# Mutating a minibinder against a Stenotrophomonas transcriptional regulator

The starting design is a helical, 90-residue minibinder that rests its second and third helices against a Stenotrophomonas transcriptional regulator, possibly just one domain of that protein.

Target: MITICDSPRMDALDRAVKAAGGVTSLATHLGVRQSAVSNWRSRGRVPPAMAIPIESVTGVSRHDLCPEIFGPFAGLAPVTKRDLLAKLGLSNDAHLAVVLGLPVDRVAAWEVDAAVPALPSVLALLGPAVGAPSPCVDTDPDVGRIGPVDTA

Starting binder: GDDDDDEDEDEDIREIFRLLKRYLGPEYFRIRKRLIRNILKLLRSGELSKRSSRRLYRFLRRQLRRIFPGNRREFRRVMRLIFRYIRKRN

This is the structural model for those sequences.
């Protein structure tokens, strides 16, 4: 079914709902109420914290779900470890690992000319860090508020 | 809120993140906060060469400038706080 959705974000959430077997099924897999999923669909955006769990359950890319945070998928992904080091001005894997918040051994295991894994921290580096491109019209008191953990 | 549960961080870092949270909203801010914190700590650590420090700082500046489109006063304030924080060695 071709929808009237012009936003990649709307298409991505609809794909995720289909992949999970419906709104109720997706909500159950995510541990949220189905009304939360329905609210995401009506608002046309997914909470950034839910993009990774949704991708995990459905296979729909976090880039398509939250391009404001994770960046466009087709643009400059994949990038290599060499490209990341050059972009950040870093010369070794230990410093890259510090920036990404990953164990050094894990980053060192990445082949220098292979695409890096599409981790949230990598994608946040590469994606647009846009301030809200549109003002918060109706969605800015987040009804799907995530817990108060801010030290992750 | 999330701001009130921050660790006992430097006052400059707390003000930086308060300003960023205003423009990004709480959920987008949480994902980017860790990344920015890690970059700032690395810049402050003294472990980078002068060249690497300048390049990483310039990268951070470019990323932050995109958060404040058309609001150069707030961007400059954030960058002043960042510069002050980085100069404080541990």
């Amino acid at each position: 079914m071709i929808t009237i959705c012009d936003s990649p974000r709307m298409d991505a959430l609809d794909r995720a709902v289909k992949a999970a077997g419906g709104v109720t099924s997706l909500a159950t897999h995510l541990g949220v109420r189905q009304s939360a999923v329905s609210n995401w669909r009506s608002r046309g955006r997914v909470p950034p914290a839910m993009a990774i769990p949704i991708e995990s359950v459905t296979g729909v890319s976090r880039h398509d779900l939250c391009p404001e945070i994770f960046g466009p998928f087709a643009g400059l992904a994949p990038v290599t470890k060499r490209d990341l080091l050059a972009k950040l001005g870093l010369s070794n894997d230990a410093h890259l690992a510090v920036v990404l918040g990953l164990p050094v051994d894990r980053v060192a295991a990445w082949e220098v000319d292979a695409a890096v894994p599409a981790l949230p921290s990598v994608l946040a580096l590469l994606g647009p860090a846009v301030g809200a491109p549109s003002p918060c019209v109706d969605t800015d008191p987040d009804v799907g508020r995530i817990g108060p953990v801010d030290t992750a | 809120g999330d701001d009130d549960d921050d660790e006992d961080e430097d006052e400059d870092i707390r003000e930086i993140f308060r300003l960023l949270k205003r423009y990004l909203g709480p959920e987008y801010f949480r994902i980017r906060k860790r990344l920015i914190r890690n970059i700032l700590k690395l810049l402050r650590s003294g472990e980078l060469s002068k060249r690497s420090s300048r390049r990483l700082y310039r990268f951070l500046r470019r990323q932050l400038r995109r958060i404040f489109p058309g609001n150069r006063r707030e961007f400059r304030r954030v960058m002043r706080l960042i510069f002050r924080y980085i100069r404080k060695r541990n």

Every structure here is predicted, and each mutation's effect is inferred from the modelled interface rather than measured.

On binder helix 2, L35 lies against target A124 and L125, while I39 and L42 cover target H95, V98 and V99. Binder R32 and N38 hydrogen-bond to the target backbone, and L48, in the following loop, leans on target H95. Helix 3 sets S52, R55, L56 and F59 along target A86 to G89, with F59 also reaching target L125.

Each mutant is built from and compared with the reference, the best design up to that point.

## R30→W

R30→W is predicted to be tolerated. This helix 2 position makes no lasting target contact as arginine or tryptophan, so the new ring has nothing to grip. The binder shifts and brings its I31 against target P120, without a clear benefit. The reference stays.

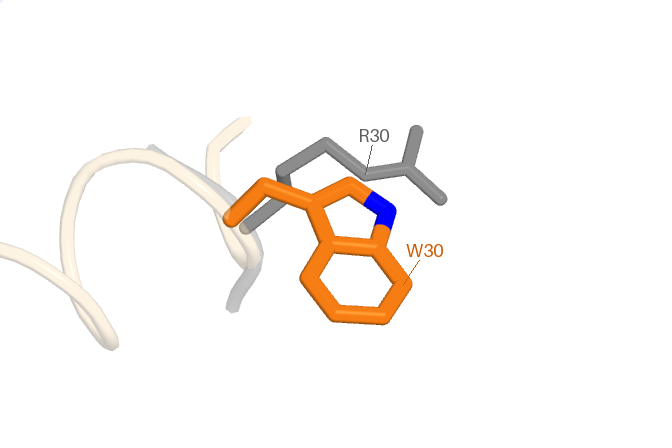
R30→W has no target residue close enough to draw; close-ups show old side chains in gray, new ones in orange and target residues in blue. Here and below, any dashes link polar atoms that lie close in one sampled model; the description keeps to bonds found in a majority of the models.

## D2→E

D2→E leaves computed binding essentially level. The mutation keeps the negative charge in the binder's acidic N-terminal tail, and although the pose moves, neither residue engages the target steadily. D2 is retained.

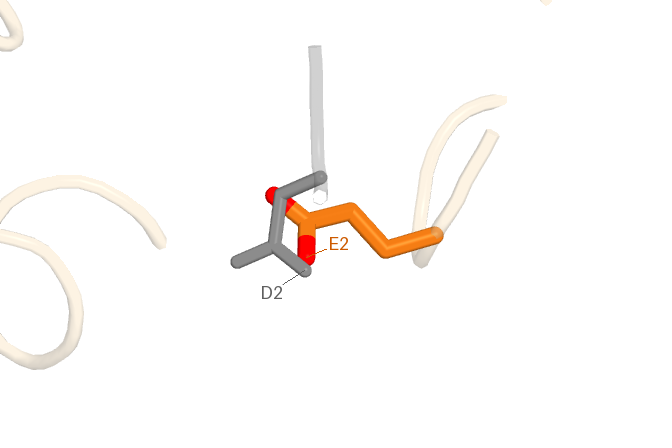
D2→E, with no target residue near enough to show.

## N38→M

N38→M is predicted to be severely damaging. On helix 2, asparagine hydrogen-bonds to the backbone of target V98 and V99 and rests against V99. Methionine cannot donate such bonds, which may explain why the mutant has no reliable modelled placement. It is dropped.

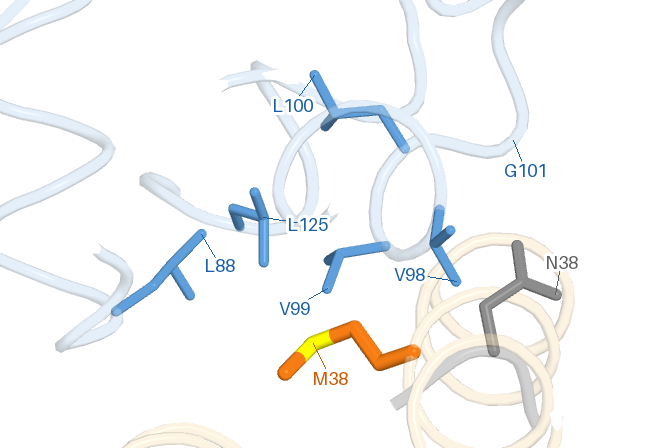
N38→M, overlaid on the reference pose near target V98, V99 and L100.

## L35→G and I39→T

With L35→G and I39→T, predicted affinity falls sharply. These helix 2 residues had covered target A124, L125 and V99, and the mutant no longer docks convincingly. Glycine removes a side chain and can loosen a helix, while threonine brings a hydroxyl to a nonpolar surface. Either could be responsible, and neither is kept.

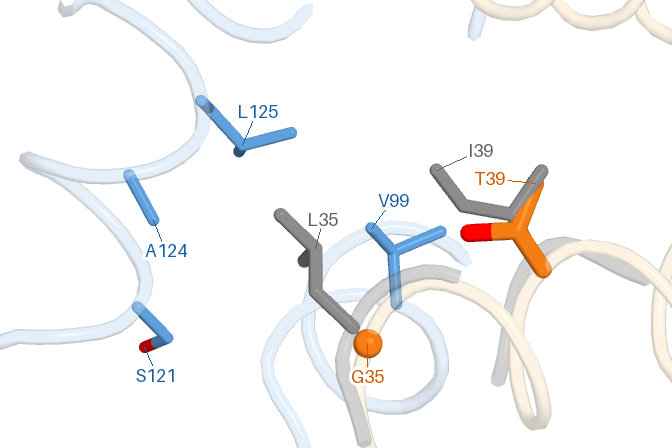
L35→G and I39→T, overlaid on the reference pose beside target V99, A124 and L125.

## S52→E and I82→A

Together, S52→E and I82→A are predicted to boost binding. On helix 3, serine had hydrogen-bonded to the backbone of target G89. The longer glutamate instead reaches both the backbone and side chain of target S91, good partners for a carboxylate. The shifted pose also brings binder I31 against target P120.

Position 82, on helix 4, has no steady target contact before or after. Glutamate is thus the more visible explanation, but the pairing prevents assigning credit. Both mutations enter the reference.

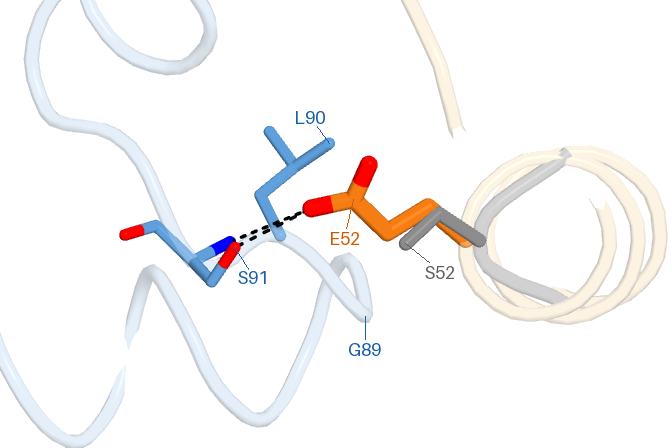
S52→E beside target G89, L90 and S91.

## E47→Q and L56→R

The pair E47→Q and L56→R is expected to hurt badly. Binder E47, in the loop, only grazed target H95, whereas L56 on helix 3 sat against target L88. No dependable pose emerges for the mutant. Forcing a charge against leucine is a plausible cause, though the loop mutation may contribute. The reference stands.

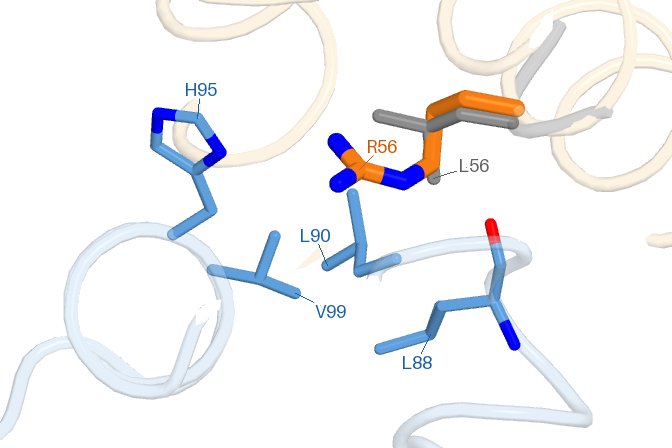
L56→R, overlaid on the reference pose near target L88, L90, H95 and V99.

## R32→Q and E52→S

R32→Q with E52→S makes little predicted difference. Glutamine loses arginine's hydrogen bond to the backbone of target A124 and only brushes that residue. Serine gives up target S91 and returns to the G89 backbone.

As the pose shifts, binder Q63 picks up a bond to the target A124 backbone, perhaps compensating. E52 therefore looks dispensable in this setting, a reason for caution about crediting it with the earlier gain. The reference keeps R32 and E52.

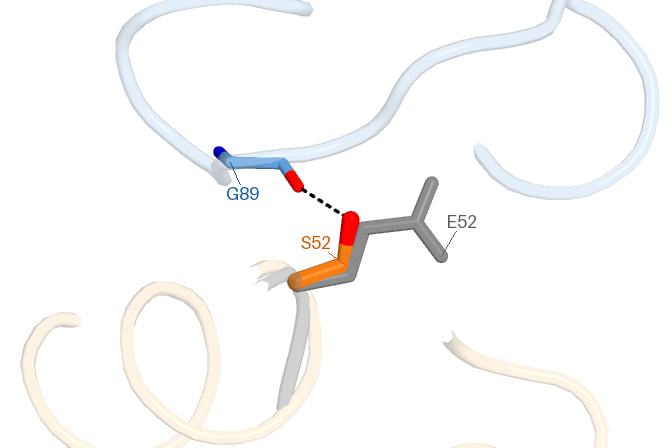
E52→S next to target G89.

## L48→S

Computed binding goes down steeply with L48→S. Leucine in the binder's loop lay against target H95, while the small, polar serine scarcely reaches it in the altered pose. This single mutation suggests that covering the histidine matters, even from a loop. L48 stays.

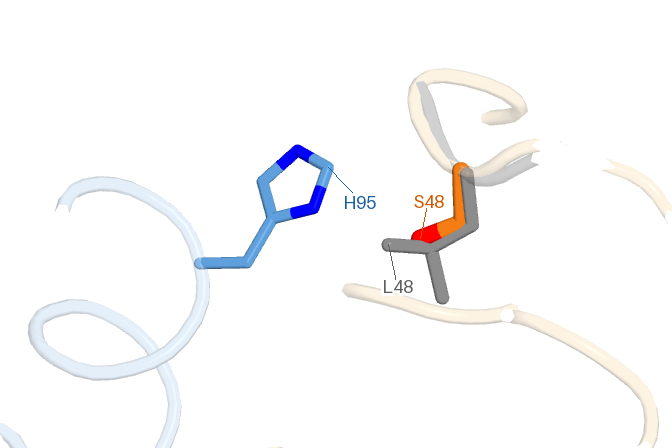
L48→S beside target H95.

## I31→F and L48→E

I31→F with L48→E is predicted to diminish binding greatly. Binder I31, on helix 2, had touched target P120 and A124, and L48 had covered target H95; the mutant's placement is too uncertain to read. Since replacing L48 alone was already costly, glutamate may suffice to explain this, leaving phenylalanine's effect unknown. Both are discarded.

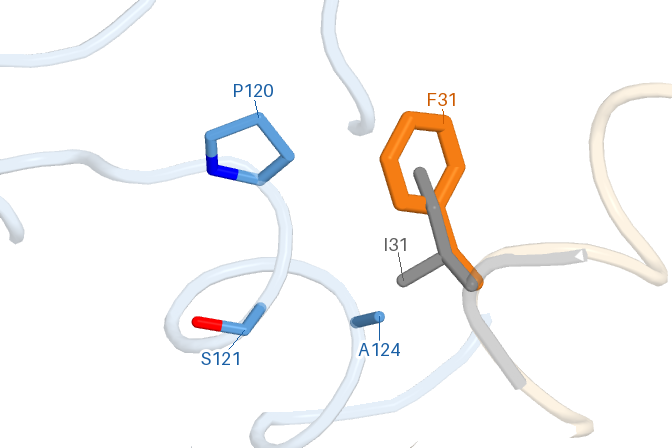
I31→F, overlaid on the reference pose near target P120, S121 and A124.

## R32→H

Predicted affinity falls with R32→H. Histidine still sits against target A124, but the backbone hydrogen bond disappears and the pose shifts. The glutamine mutant lost that bond without an overall penalty, albeit alongside another mutation, so these contacts do not fully explain the decline. Arginine remains.

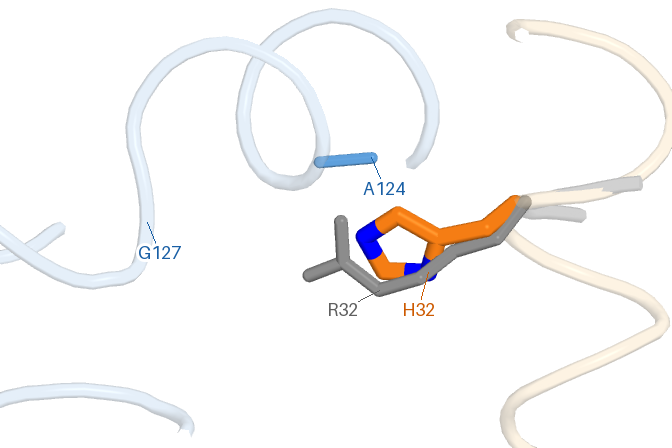
R32→H near target A124 and G127.

## L42→E and E52→D

L42→E and E52→D are jointly predicted to be very damaging, and no trustworthy pose results. The first puts a charge where helix 2 covered target H95 and V98. The second shortens the side chain that reached target S91. Because serine was accommodated at binder position 52, losing L42 seems the likelier cause, though it is not isolated. Neither is adopted.

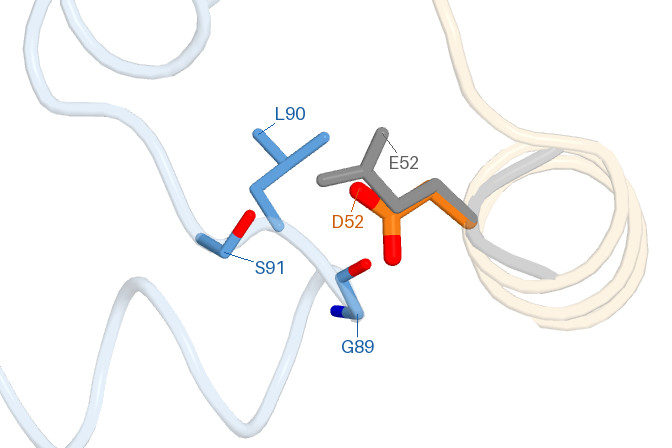
E52→D, overlaid on the reference pose near target G89, L90 and S91.

## N38→G and Q63→H

Computed binding goes down with N38→G and Q63→H. Glycine forfeits the bonds to the target V98 and V99 backbone and merely skims V98. On helix 3, position 63 trades faint contact with target L125 and G127 for faint contact with A124.

In the shifted pose, binder L42 gains target L90, but binder E52 loses its bond to the target S91 backbone. The decline fits a role for N38, although both mutations may contribute. The reference is unchanged.

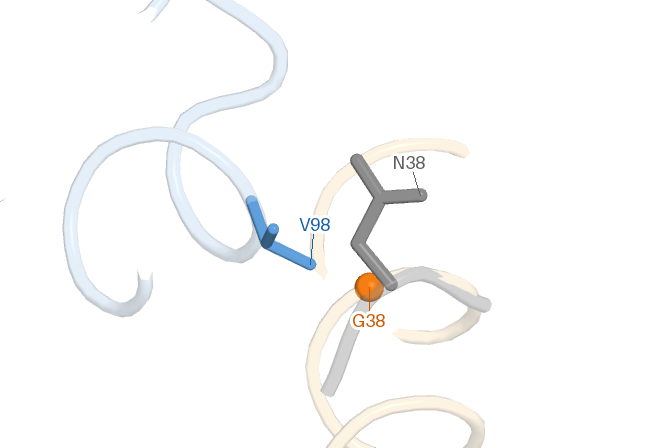
N38→G beside target V98.

## F59→M

F59→M is expected to hurt considerably. Phenylalanine on helix 3 spans target K87, L88 and L125, while methionine keeps only the leucines. Binder Q63 gains a bond to the target L125 backbone as the pose moves, but this does not rescue the mutant. A broad, rigid ring probably fills this site better than a flexible chain, and F59 is retained.

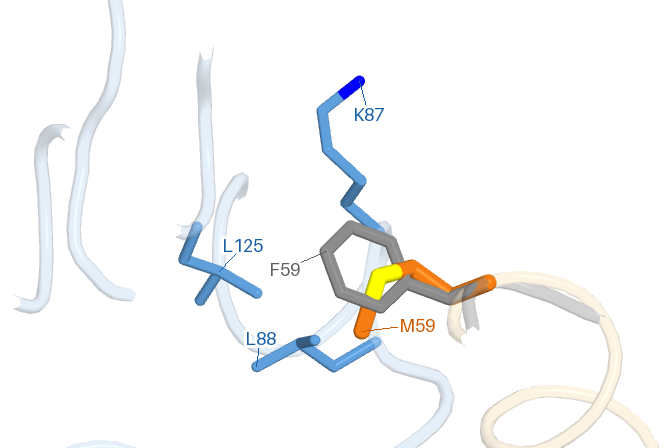
F59→M among target K87, L88 and L125.

## R66→Y

R66→Y is predicted to be neutral. Arginine on helix 3 lightly touched target G127, P128 and A129, and tyrosine settles against target P128 and G131 in a shifted pose. Closer contact at this edge brings no evident gain, so R66 stays.

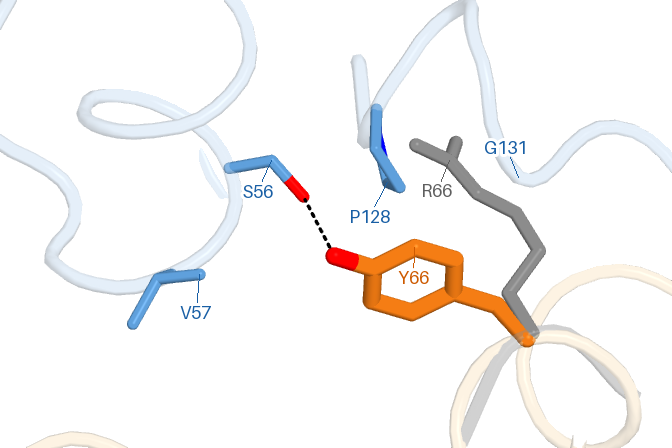
R66→Y with target S56, V57, P128 and G131.

## R32→L

Predicted affinity holds about steady with R32→L. Leucine makes no lasting target contact, and binder Y28 moves against target A124 instead. Arginine's hydrogen bond thus appears optional, and histidine's penalty remains unexplained. The reference does not change.

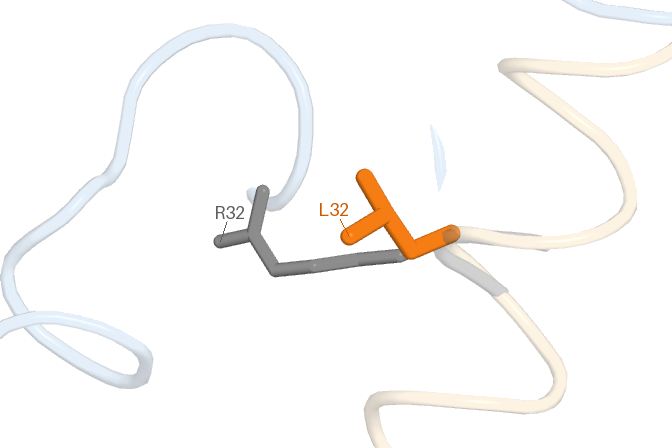
R32→L, with no target residue within drawing range.

## Q63→F

Q63→F is predicted to be advantageous. Glutamine only grazed target L125 and G127, whereas phenylalanine rests firmly against L125, one helical turn from binder F59. The pose shifts and binder R32 loses its bond to the target A124 backbone. Extra nonpolar coverage of the leucine plausibly outweighs that loss, and this mutant becomes the reference.

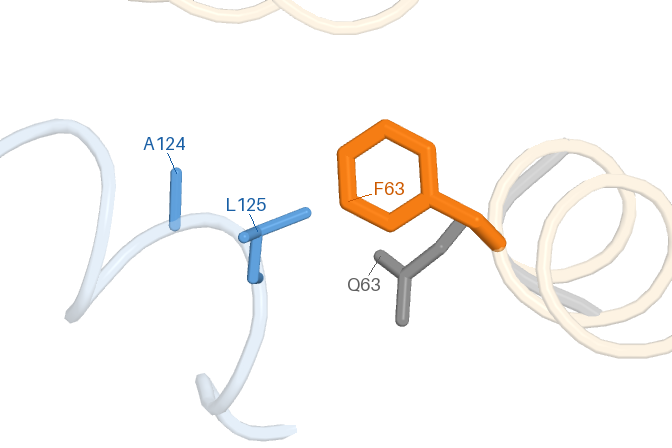
Q63→F beside target A124 and L125.

## I39→M

I39→M is expected neither to help nor to hurt appreciably. Methionine preserves helix 2's contact with target V99 and, with a shift in pose, also reaches target L125. That leucine already meets binder L35, F59 and F63, so another partner may add little. I39 is kept.

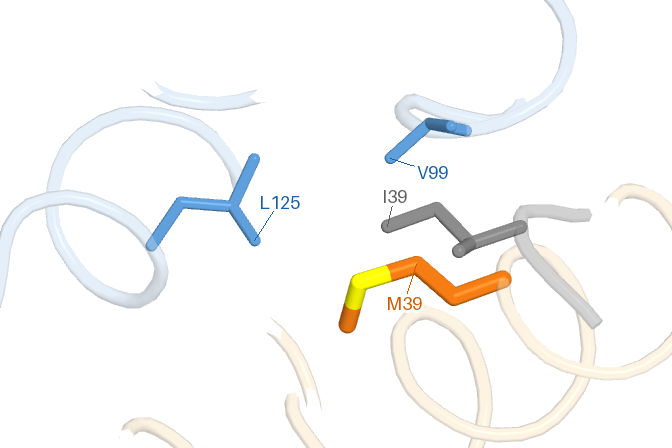
I39→M with target V99 and L125.

## The final design

The best design carries S52→E, Q63→F and I82→A. Its predicted binding is far better than the starting design's, and its interface is modelled with confidence.

Final binder: GDDDDDEDEDEDIREIFRLLKRYLGPEYFRIRKRLIRNILKLLRSGELSKRESRRLYRFLRRFLRRIFPGNRREFRRVMRLAFRYIRKRN

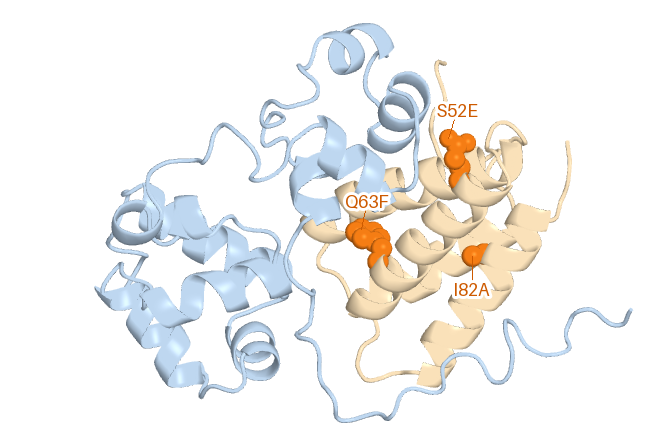
The final complex, with the target in pale blue, the binder in pale orange and the mutated side chains as orange spheres.

## What this target wants

The predictions favor nonpolar coverage of target L88, H95, V98, V99 and L125, supported by hydrogen bonds to the backbone. Single mutations give the clearest evidence: asparagine at binder position 38 for the target V98 and V99 backbone, leucine at 48 for target H95, and phenylalanines at 59 and 63 around target L125.

Paired mutations suggest, less firmly, keeping binder L35, L42 and L56, with isoleucine or methionine at 39. Glutamate at 52 suits target S91, though its separate benefit is unproven. Binder positions 2, 30 and 66 accept the substitutions tried, as does 32 apart from histidine.

The predictions argue against putting charged or small polar residues in the nonpolar contact zone, removing N38's amide, or exchanging F59's ring for a flexible chain.